Editing a nanobody against GreA

The target was transcription elongation factor GreA from Paracoccus denitrificans: MEKIPMTRAGYDQLDEELRELRSVQRPAVIRAIAEAREHGDLSENAEYHAAREKQSFVEGRIKELEMILSRAEVIDPTRLNGSIKFGATVTLVDEDSEEERTYQIVGEAEADLERGLLNIRSPLARALIGKDEGDSIEVVTPGGGKSYEIISIRYV

The starting binder was this nanobody, numbered sequentially rather than by an antibody scheme: EVQLVESGGGVVQPGGSLRLSCAASGFTISKAAMYWYRQAAGIERELIASIRRSGKIKYVDSVKGRFTISRDNSENTMYLQMNSLRAEDTGLYYCAAKDYSLGRPRRPGEFDYWGQGTLVTVSS

Modelled complex:
């Protein structure tokens, strides 16, 4: 089985989501199904069908999280140093706009670009791997080619 | 103590040339992005040229082809060669720096160091 790289923080967040699904959402949907069944005619019961749809989402996410967490290879960024690798927190400047952005390179399961968590498989992350402070990189993004300078690398 | 000291300003005829210097002490310009700003009377400071650690250079359109920014890392000094000067180039010229050796994030528009400025007057 292929291991899934993950930060400690990412593991803990997904584990908390799994616990909430198991202890809160799964029981709630089971109750909703039971209550809907008391109406009798299940084939035309919109309440029952909505509850079954929710159950499918909840059970599917549970199975997905169980697989991800069982295959997780947890990496502690605070034990790392040097050039950019998995777990690095990197500050970049766009060489044209001079806008500065900070990203942490993380696993696909924990990625969230709005929170600055950059998927290790993304074009930007791939261009960053192995680079050092002061290096310039070019990367192709959905908006076209972009040029960045690596301002700082931290492992936190 | 960090200092940026501009020099080379003066009075010049339209069409003339000046070379400005920005001597840095207390930090290393090769680890910084360096900038020239100018300020005419009653107007906000405007960015006119910049040079990044990578060597990438930018100019505002009004000075392209007339001004040249450069740096000498061994002398820790940045320069602005100004040619074909016009009356509209009159103003106080400042250098500024973003010192990336400090290792901290910056807010938009934040600079770590500013010089005191050197006056350029273009008059007929």
């Amino acid at each position: 089985m292929e291991k899934i790289p993950m930060t400690r923080a990412g593991y803990d967040q997904l584990d908390e989501e799994l616990r909430e699904l198991r202890s809160v959402q799964r029981p709630a949907v089971i109750r909703a199904i039971a209550e809907a069944r008391e109406h009798g005619d299940l084939s035309e019961n919109a309440e029952y069908h909505a509850a079954r749809e929710k159950q499918s989402f909840v059970e599917g996410r549970i199975k997905e999280l169980e697989m991800i967490l069982s295959r997780a290879e947890v990496i502690d960024p605070t034990r790392l140093n040097g050039s950019i690798k998995f777990g690095a927190t990197v500050t970049l400047v766009d060489e044209d706009s001079e806008e500065e952005r900070t990203y942490q390179i993380v696993g696909e399961a924990e990625a969230d670009l709005e929170r600055g968590l950059l998927n290790i498989r993304s074009p930007l992350a791939r261009a960053l791997i192995g680079k050092d402070e002061g290096d310039s990189i070019e990367v192709v993004t959905p908006g076209g080619g972009k040029s960045y300078e690596i301002i700082s690398i931290r492992y936190v | 103590e960090v200092q940026l000291v501009e020099s080379g300003g003066g009075v010049v005829q339209p069409g003339g040339s000046l070379r400005l210097s920005c001597a840095a002490s207390g930090f290393t310009i090769s680890k910084a992005a360096m900038y020239w700003y100018r300020q005419a009377a009653g107007i906000e400071r405007e960015l006119i040229a910049s040079i990044r650690r990578s060597g990438k250079i930018k100019y505002v359109d009004s000075v392209k082809g007339r001004f040249t920014i450069s740096r000498d890392n061994s002398e820790n000094t940045m320069y602005l060669q100004m040619n074909s000067l016009r009356a509209e180039d009159t103003g106080l010229y400042y250098c500024a720096a973003k010192d990336y050796s400090l290792g901290r994030p910056r807010r938009p528009g934040e600079f770590d160091y500013w010089g005191q400025g050197t006056l350029v007057t273009v008059s007929s």

Every structure and effect on binding here was computed, not measured, with outcomes reflecting how a structure prediction model scored the interface.

The first step combined Arg52→Lys in the binder's CDR2 loop with Tyr100→Asn in CDR3, and the result was far inferior by the score. Arg52 had formed salt bridges with the target's Glu98 and Glu149 and rested against its Val93 and Glu95, while Tyr100 had covered target Ile151. The edited binder could not be placed with confidence, leaving no new contacts to interpret. Lysine's shorter reach or the loss of the aromatic ring could have been responsible. The starting design remained the parent sequence, the one on which the next edits were made.

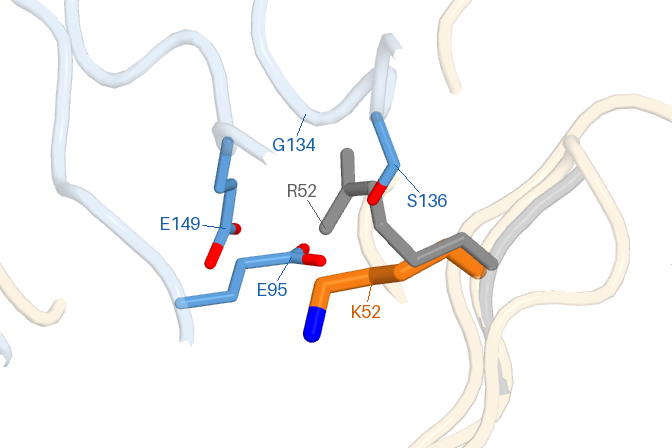
Arg52→Lys, with the old binder laid onto the new pose, the old side chain in gray, the new one in orange, and target Glu95, Gly134, Ser136 and Glu149 in blue. Here and below, any dashes link polar atoms that lie close in one sampled model; the text follows the consensus of the predictions, so the two can differ.

Step two paired Arg52→His with Pro105→Leu in CDR3 and was predicted to impair binding. Histidine, shorter and mostly uncharged, only grazed the target's Glu95, Glu98 and Glu149, and binder Lys56 lost its salt bridge to target Asp96. Leu105 did settle against target Glu100, where proline had made no steady contact, and the backbone of binder Arg106 gained a hydrogen bond to that glutamate. The lost charge pairs may have outweighed these gains, and neither edit was kept.

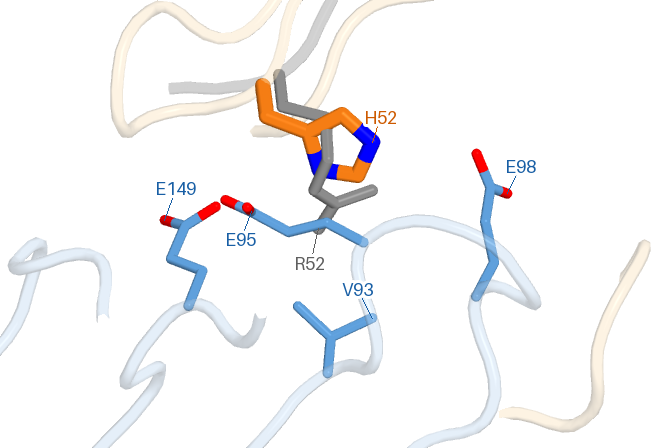
Arg52→His beside target Val93, Glu95, Glu98 and Glu149.

Next came Arg53→Asn and Lys56→His, both in CDR2, which together were inferior by the score. In the parent sequence, Arg53 had paired with target Glu149 and hydrogen-bonded to the backbone of target Ile150, while Lys56 had lain along target Glu95 and paired with Asp96 beside it. No reliable pose emerged for the variant, so neither edit could be singled out, and both were dropped.

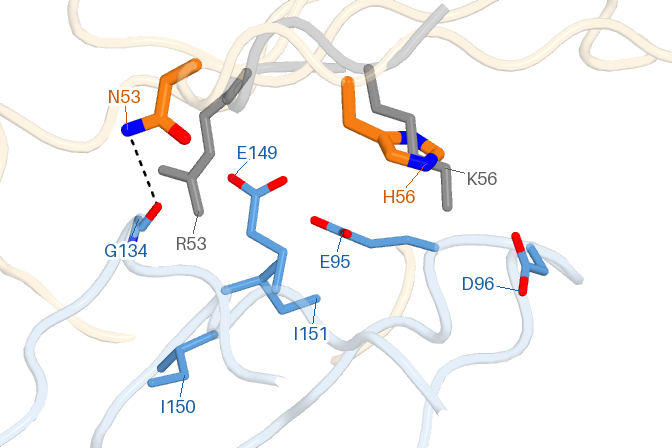
Arg53→Asn and Lys56→His with target Glu95, Asp96, Glu149, Ile150 and Ile151.

Step four made Lys56→His alone. It was predicted to be severely damaging and was discarded. With no dependable model of the complex, the cause could only be inferred: this parent sequence may have relied on lysine's reach and charge to engage target Asp96. The contacts did not explain why the edit fared worse alone than alongside Arg53→Asn.

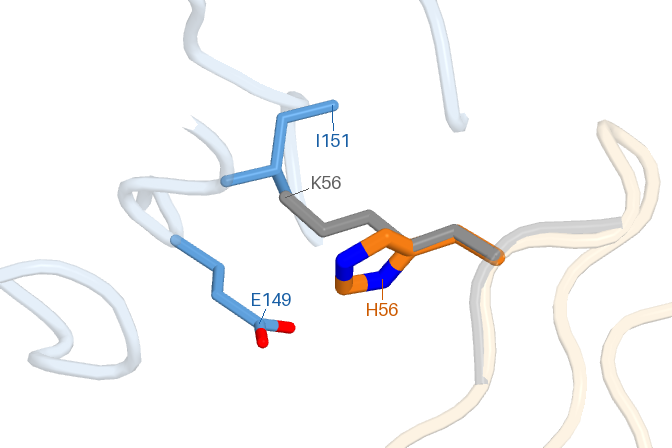
Lys56→His, with the old binder overlaid on the new pose, near target Glu149 and Ile151.

Arg53→Gln and Tyr100→Met followed, and were predicted to impair binding greatly. Glutamine lacked the charge that had paired with target Glu149, and methionine put a flexible chain where a flat ring had met target Ile151. Either could have mattered, but the binder's placement was too uncertain to tell. The parent sequence stayed as it was.

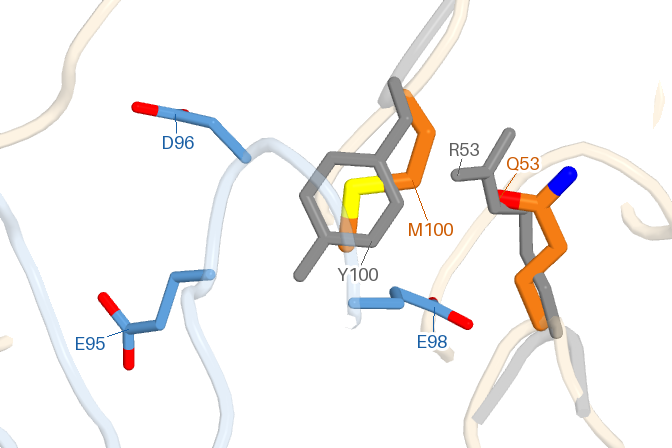
Arg53→Gln and Tyr100→Met, with the old binder overlaid on the new pose, near target Glu95, Asp96 and Glu98.

Step six introduced Arg53→Phe and Lys56→Arg, a pair predicted to improve binding. Position 53 gave up its salt bridge to target Glu149 and instead laid a ring against the target's Gly134 and Ile151. Glycine leaves the backbone exposed and isoleucine is nonpolar, so that patch plausibly suited a flat, hydrophobic group. Arg56 kept a positive charge but paired with target Glu95 in place of Asp96, and binder Ser54 shifted its hydrogen bonding from target Glu95 to Glu149. The credit could not be divided, and both edits entered the parent sequence.

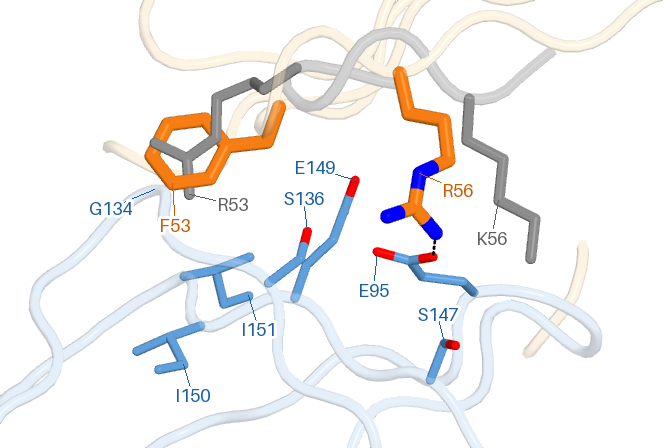
Arg53→Phe and Lys56→Arg among target Glu95, Gly134, Glu149 and Ile151.

Step seven applied Arg52→His and Pro105→Leu to this new parent sequence, and the variant was far inferior by the score. Arg52 had been bridging the target's Glu98 and Glu149, whereas Pro105 only brushed target Glu100. This time the model found no convincing arrangement. As in step two, histidine may have been a poor fit between the glutamates, though it was not tested alone. The pair was again dropped.

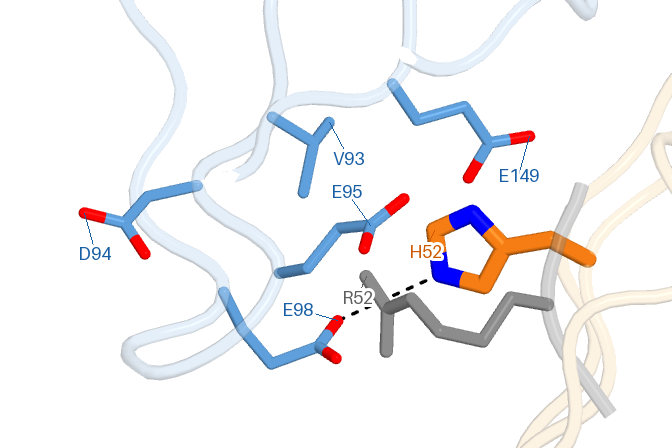
Arg52→His with target Val93, Asp94, Glu95, Glu98 and Glu149.

The single edit Pro105→Ile, in step eight, was predicted to be advantageous. Isoleucine turned proline's glancing contact with target Glu100 into steady packing, and the backbone of binder Arg106 gained a hydrogen bond to the same residue. Glutamate has a short hydrocarbon stem that an aliphatic side chain can lean on, and removing proline's rigid ring may also have let the loop adjust. Although binder Lys58 lost a salt bridge to target Asp96, Ile105 was carried forward.

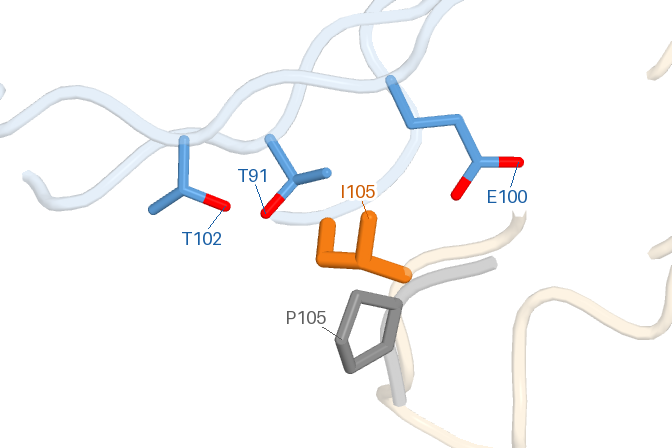
Pro105→Ile beside target Thr91, Glu100 and Thr102.

Step nine joined Ile29→Phe in CDR1 to Phe53→Met and came out about level by the score. Position 29 made no lasting contact with the target in either form. Met53 lay against target Glu149 and Ile151, where the ring had spanned Glu133, Gly134 and Ile151, and its backbone still hydrogen-bonded to Glu149. This suggested that nonpolar contact with Ile151 mattered more than aromaticity. The parent sequence was unchanged.

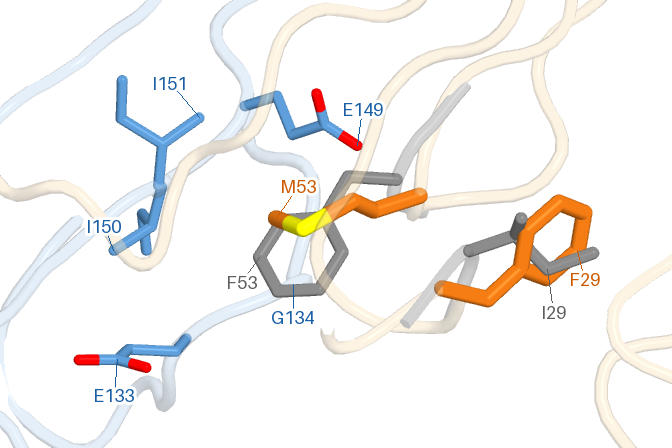
Phe53→Met and Ile29→Phe with target Glu133, Gly134, Glu149, Ile150 and Ile151.

In step ten, Phe53→Tyr and Ile105→Leu were predicted to be tolerated, with no clear gain. Tyr53 covered the same patch as phenylalanine and added a hydrogen bond to target Glu133, while Leu105 met target Glu100 as isoleucine had. Binder Arg52 lost its salt bridge to target Glu98. These conservative swaps appeared to preserve the important packing, but they were not adopted.

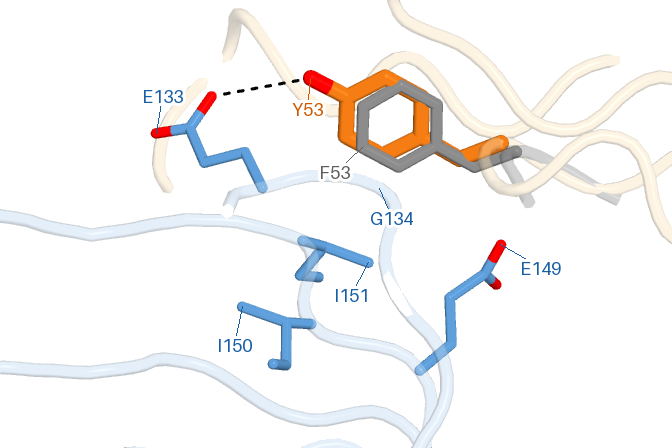
Phe53→Tyr beside target Glu133, Gly134, Glu149, Ile150 and Ile151.

Step eleven made Phe53→Tyr, Gly103→Asp and Ile105→Leu together, and was slightly superior by the score. Tyr53 and Leu105 packed as their predecessors had, this time without the hydrogen bond to target Glu133. In CDR3, Asp103 just reached target Arg154, where glycine had made no steady contact. Since only Asp103 distinguished this sequence from the previous variant, a weak attraction between opposite charges might have supplied the margin, though so faint a contact was thin evidence. All three edits passed into the parent sequence.

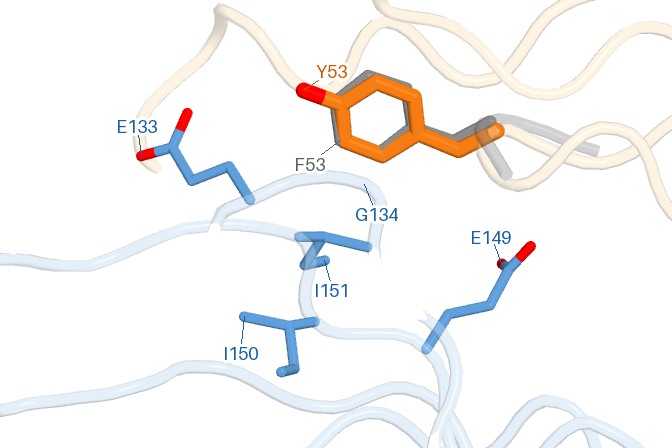
Phe53→Tyr shown with target Glu133, Gly134, Glu149, Ile150 and Ile151.

Arg52→Phe and Tyr53→Phe, in step twelve, were predicted to leave binding about the same. Phe53 held the same patch, but Phe52 gave up the salt bridges to target Glu98 and Glu149 and merely skimmed the latter. Binder Tyr35 also lost its hydrogen bond to Glu98. New contacts may have compensated: the binder's Pro108 and the backbone of its Gly109 engaged Glu98, and its Arg56 hydrogen-bonded to target Ser136. A charge at position 52 thus seemed dispensable in this setting, but neither edit was kept.

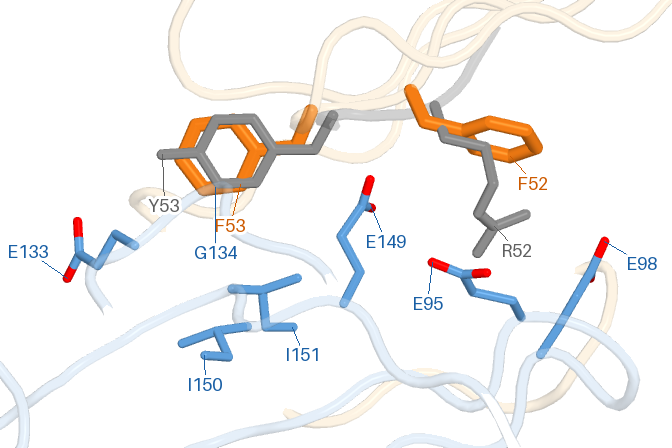
Tyr53→Phe and Arg52→Phe among target Glu95, Glu98, Glu133, Gly134, Glu149 and Ile151.

Step thirteen tried Ile29→Phe with Tyr53→Met, and the score did not clearly separate it from the parent sequence, which was retained. Position 29 again had no steady partner. Met53 lost the ring's contacts with target Glu133 and Gly134 but stayed against Ile151, and the binder's Arg56 and Lys58 picked up contacts with target Asp96. As in step nine, a flexible hydrophobic side chain appeared able to stand in for the ring.

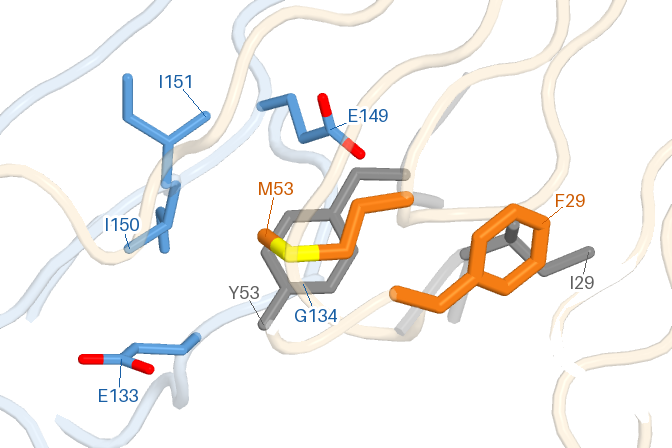
Tyr53→Met and Ile29→Phe with target Glu133, Gly134, Glu149, Ile150 and Ile151.

Step fourteen combined Tyr35→Arg in CDR1 with Tyr100→Phe and was predicted to be highly damaging. Tyr35 had both leaned on target Glu98 and hydrogen-bonded to it, and Tyr100 had covered target Ile151. The variant yielded no trustworthy pose. Arginine might seem a natural partner for glutamate, but the binder's Arg52 and Lys98 already paired with Glu98, so another charge may have crowded the site. The hydroxyl lost at position 100 could also have mattered. Both edits were rejected.

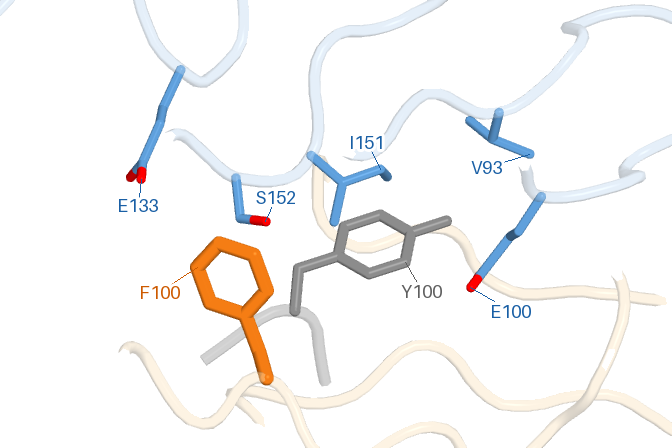
Tyr100→Phe beside target Val93, Glu100, Glu133, Ile151 and Ser152.

Step fifteen brought Arg52→Lys and Arg56→His, which were predicted to improve binding slightly. Lys52 kept the salt bridge to target Glu98 and still lay against Glu149, though without a charge pair there. His56 replaced arginine's salt bridge to target Glu95 with a hydrogen bond. These contacts did not readily explain a gain. Both residues had appeared in far inferior variants of the starting design, so the intervening edits may have made the interface less reliant on its original salt bridges, and the loss in step one may have owed more to Tyr100→Asn. Both edits joined the parent sequence.

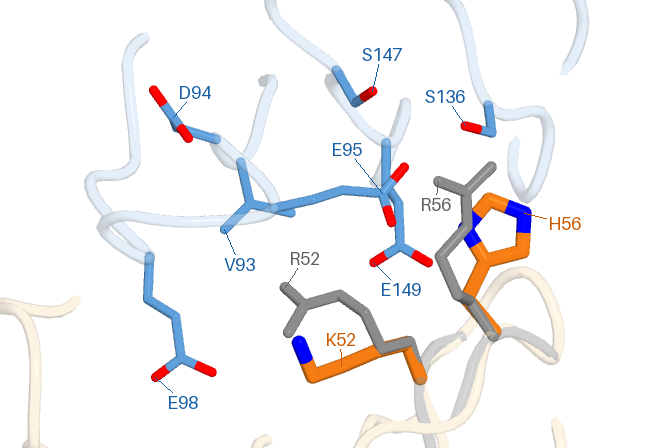
Arg52→Lys and Arg56→His among target Val93, Glu95, Glu98, Ser136 and Glu149.

Step sixteen made Lys58→Asn in CDR2, which was far inferior by the score and was not kept. Lys58 had formed a salt bridge with target Asp96, which a short, neutral asparagine cannot reproduce. The model no longer settled on a confident placement, suggesting that this charge pair was an important anchor in the parent sequence.

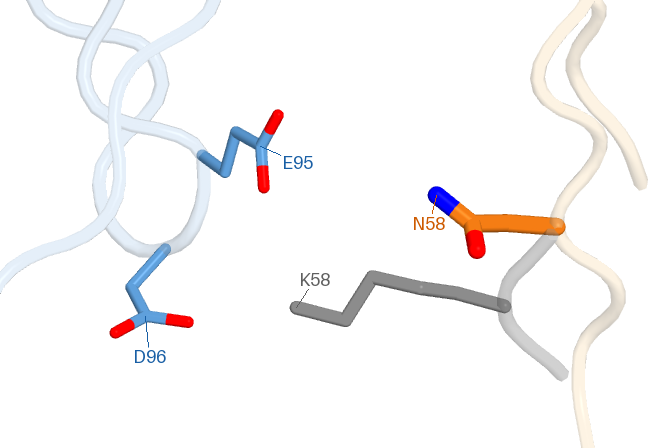
Lys58→Asn beside target Glu95 and Asp96.

The best design overall came from step fifteen and differed from the start by Arg52→Lys, Arg53→Tyr, Lys56→His, Gly103→Asp and Pro105→Leu. It was far superior to the starting nanobody by the score, and its interface was predicted with moderate confidence.

Its sequence was: EVQLVESGGGVVQPGGSLRLSCAASGFTISKAAMYWYRQAAGIERELIASIKYSGHIKYVDSVKGRFTISRDNSENTMYLQMNSLRAEDTGLYYCAAKDYSLDRLRRPGEFDYWGQGTLVTVSS

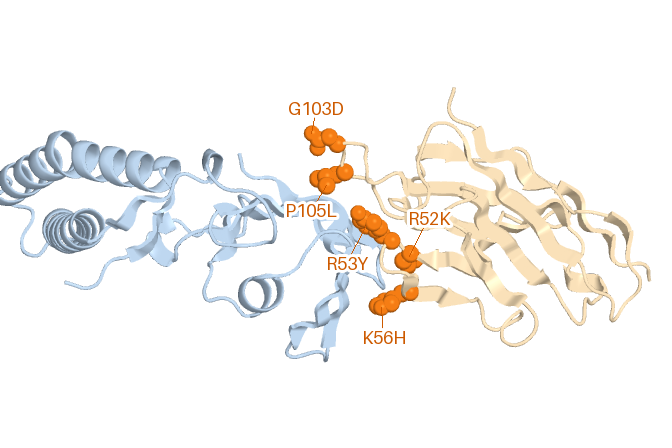
The whole final complex, with the target in pale blue, the binder in pale orange and the side chains that differ from the start as orange spheres.

On this acidic face of GreA, the predictions favored well-placed positive charges supported by hydrophobic packing. The polar contacts came from binder Lys58 at target Asp96, binder Tyr35, Lys52 and Lys98 around target Glu98, binder Ser54 at target Glu149, and a hydrogen-bond donor at binder position 56 facing target Glu95. For packing, the predictions favored tyrosine, phenylalanine or methionine at binder position 53 against target Ile151, with Tyr100 on the same residue, and isoleucine or leucine over proline at binder position 105 against target Glu100. Aspartate at binder position 103 offered at most a slight predicted benefit.

The predictions argued most directly against swapping the binder's Lys58 for a short, neutral residue. They also disfavored histidine at position 52 and any tested replacement of Tyr35 or Tyr100, although those edits were only seen in pairs, as were the disfavored asparagine and glutamine at position 53. Histidine at position 56 depended on context: it was predicted to be severely damaging in the starting design, and acceptable alongside Lys52 once the packing at positions 53 and 105 was in place.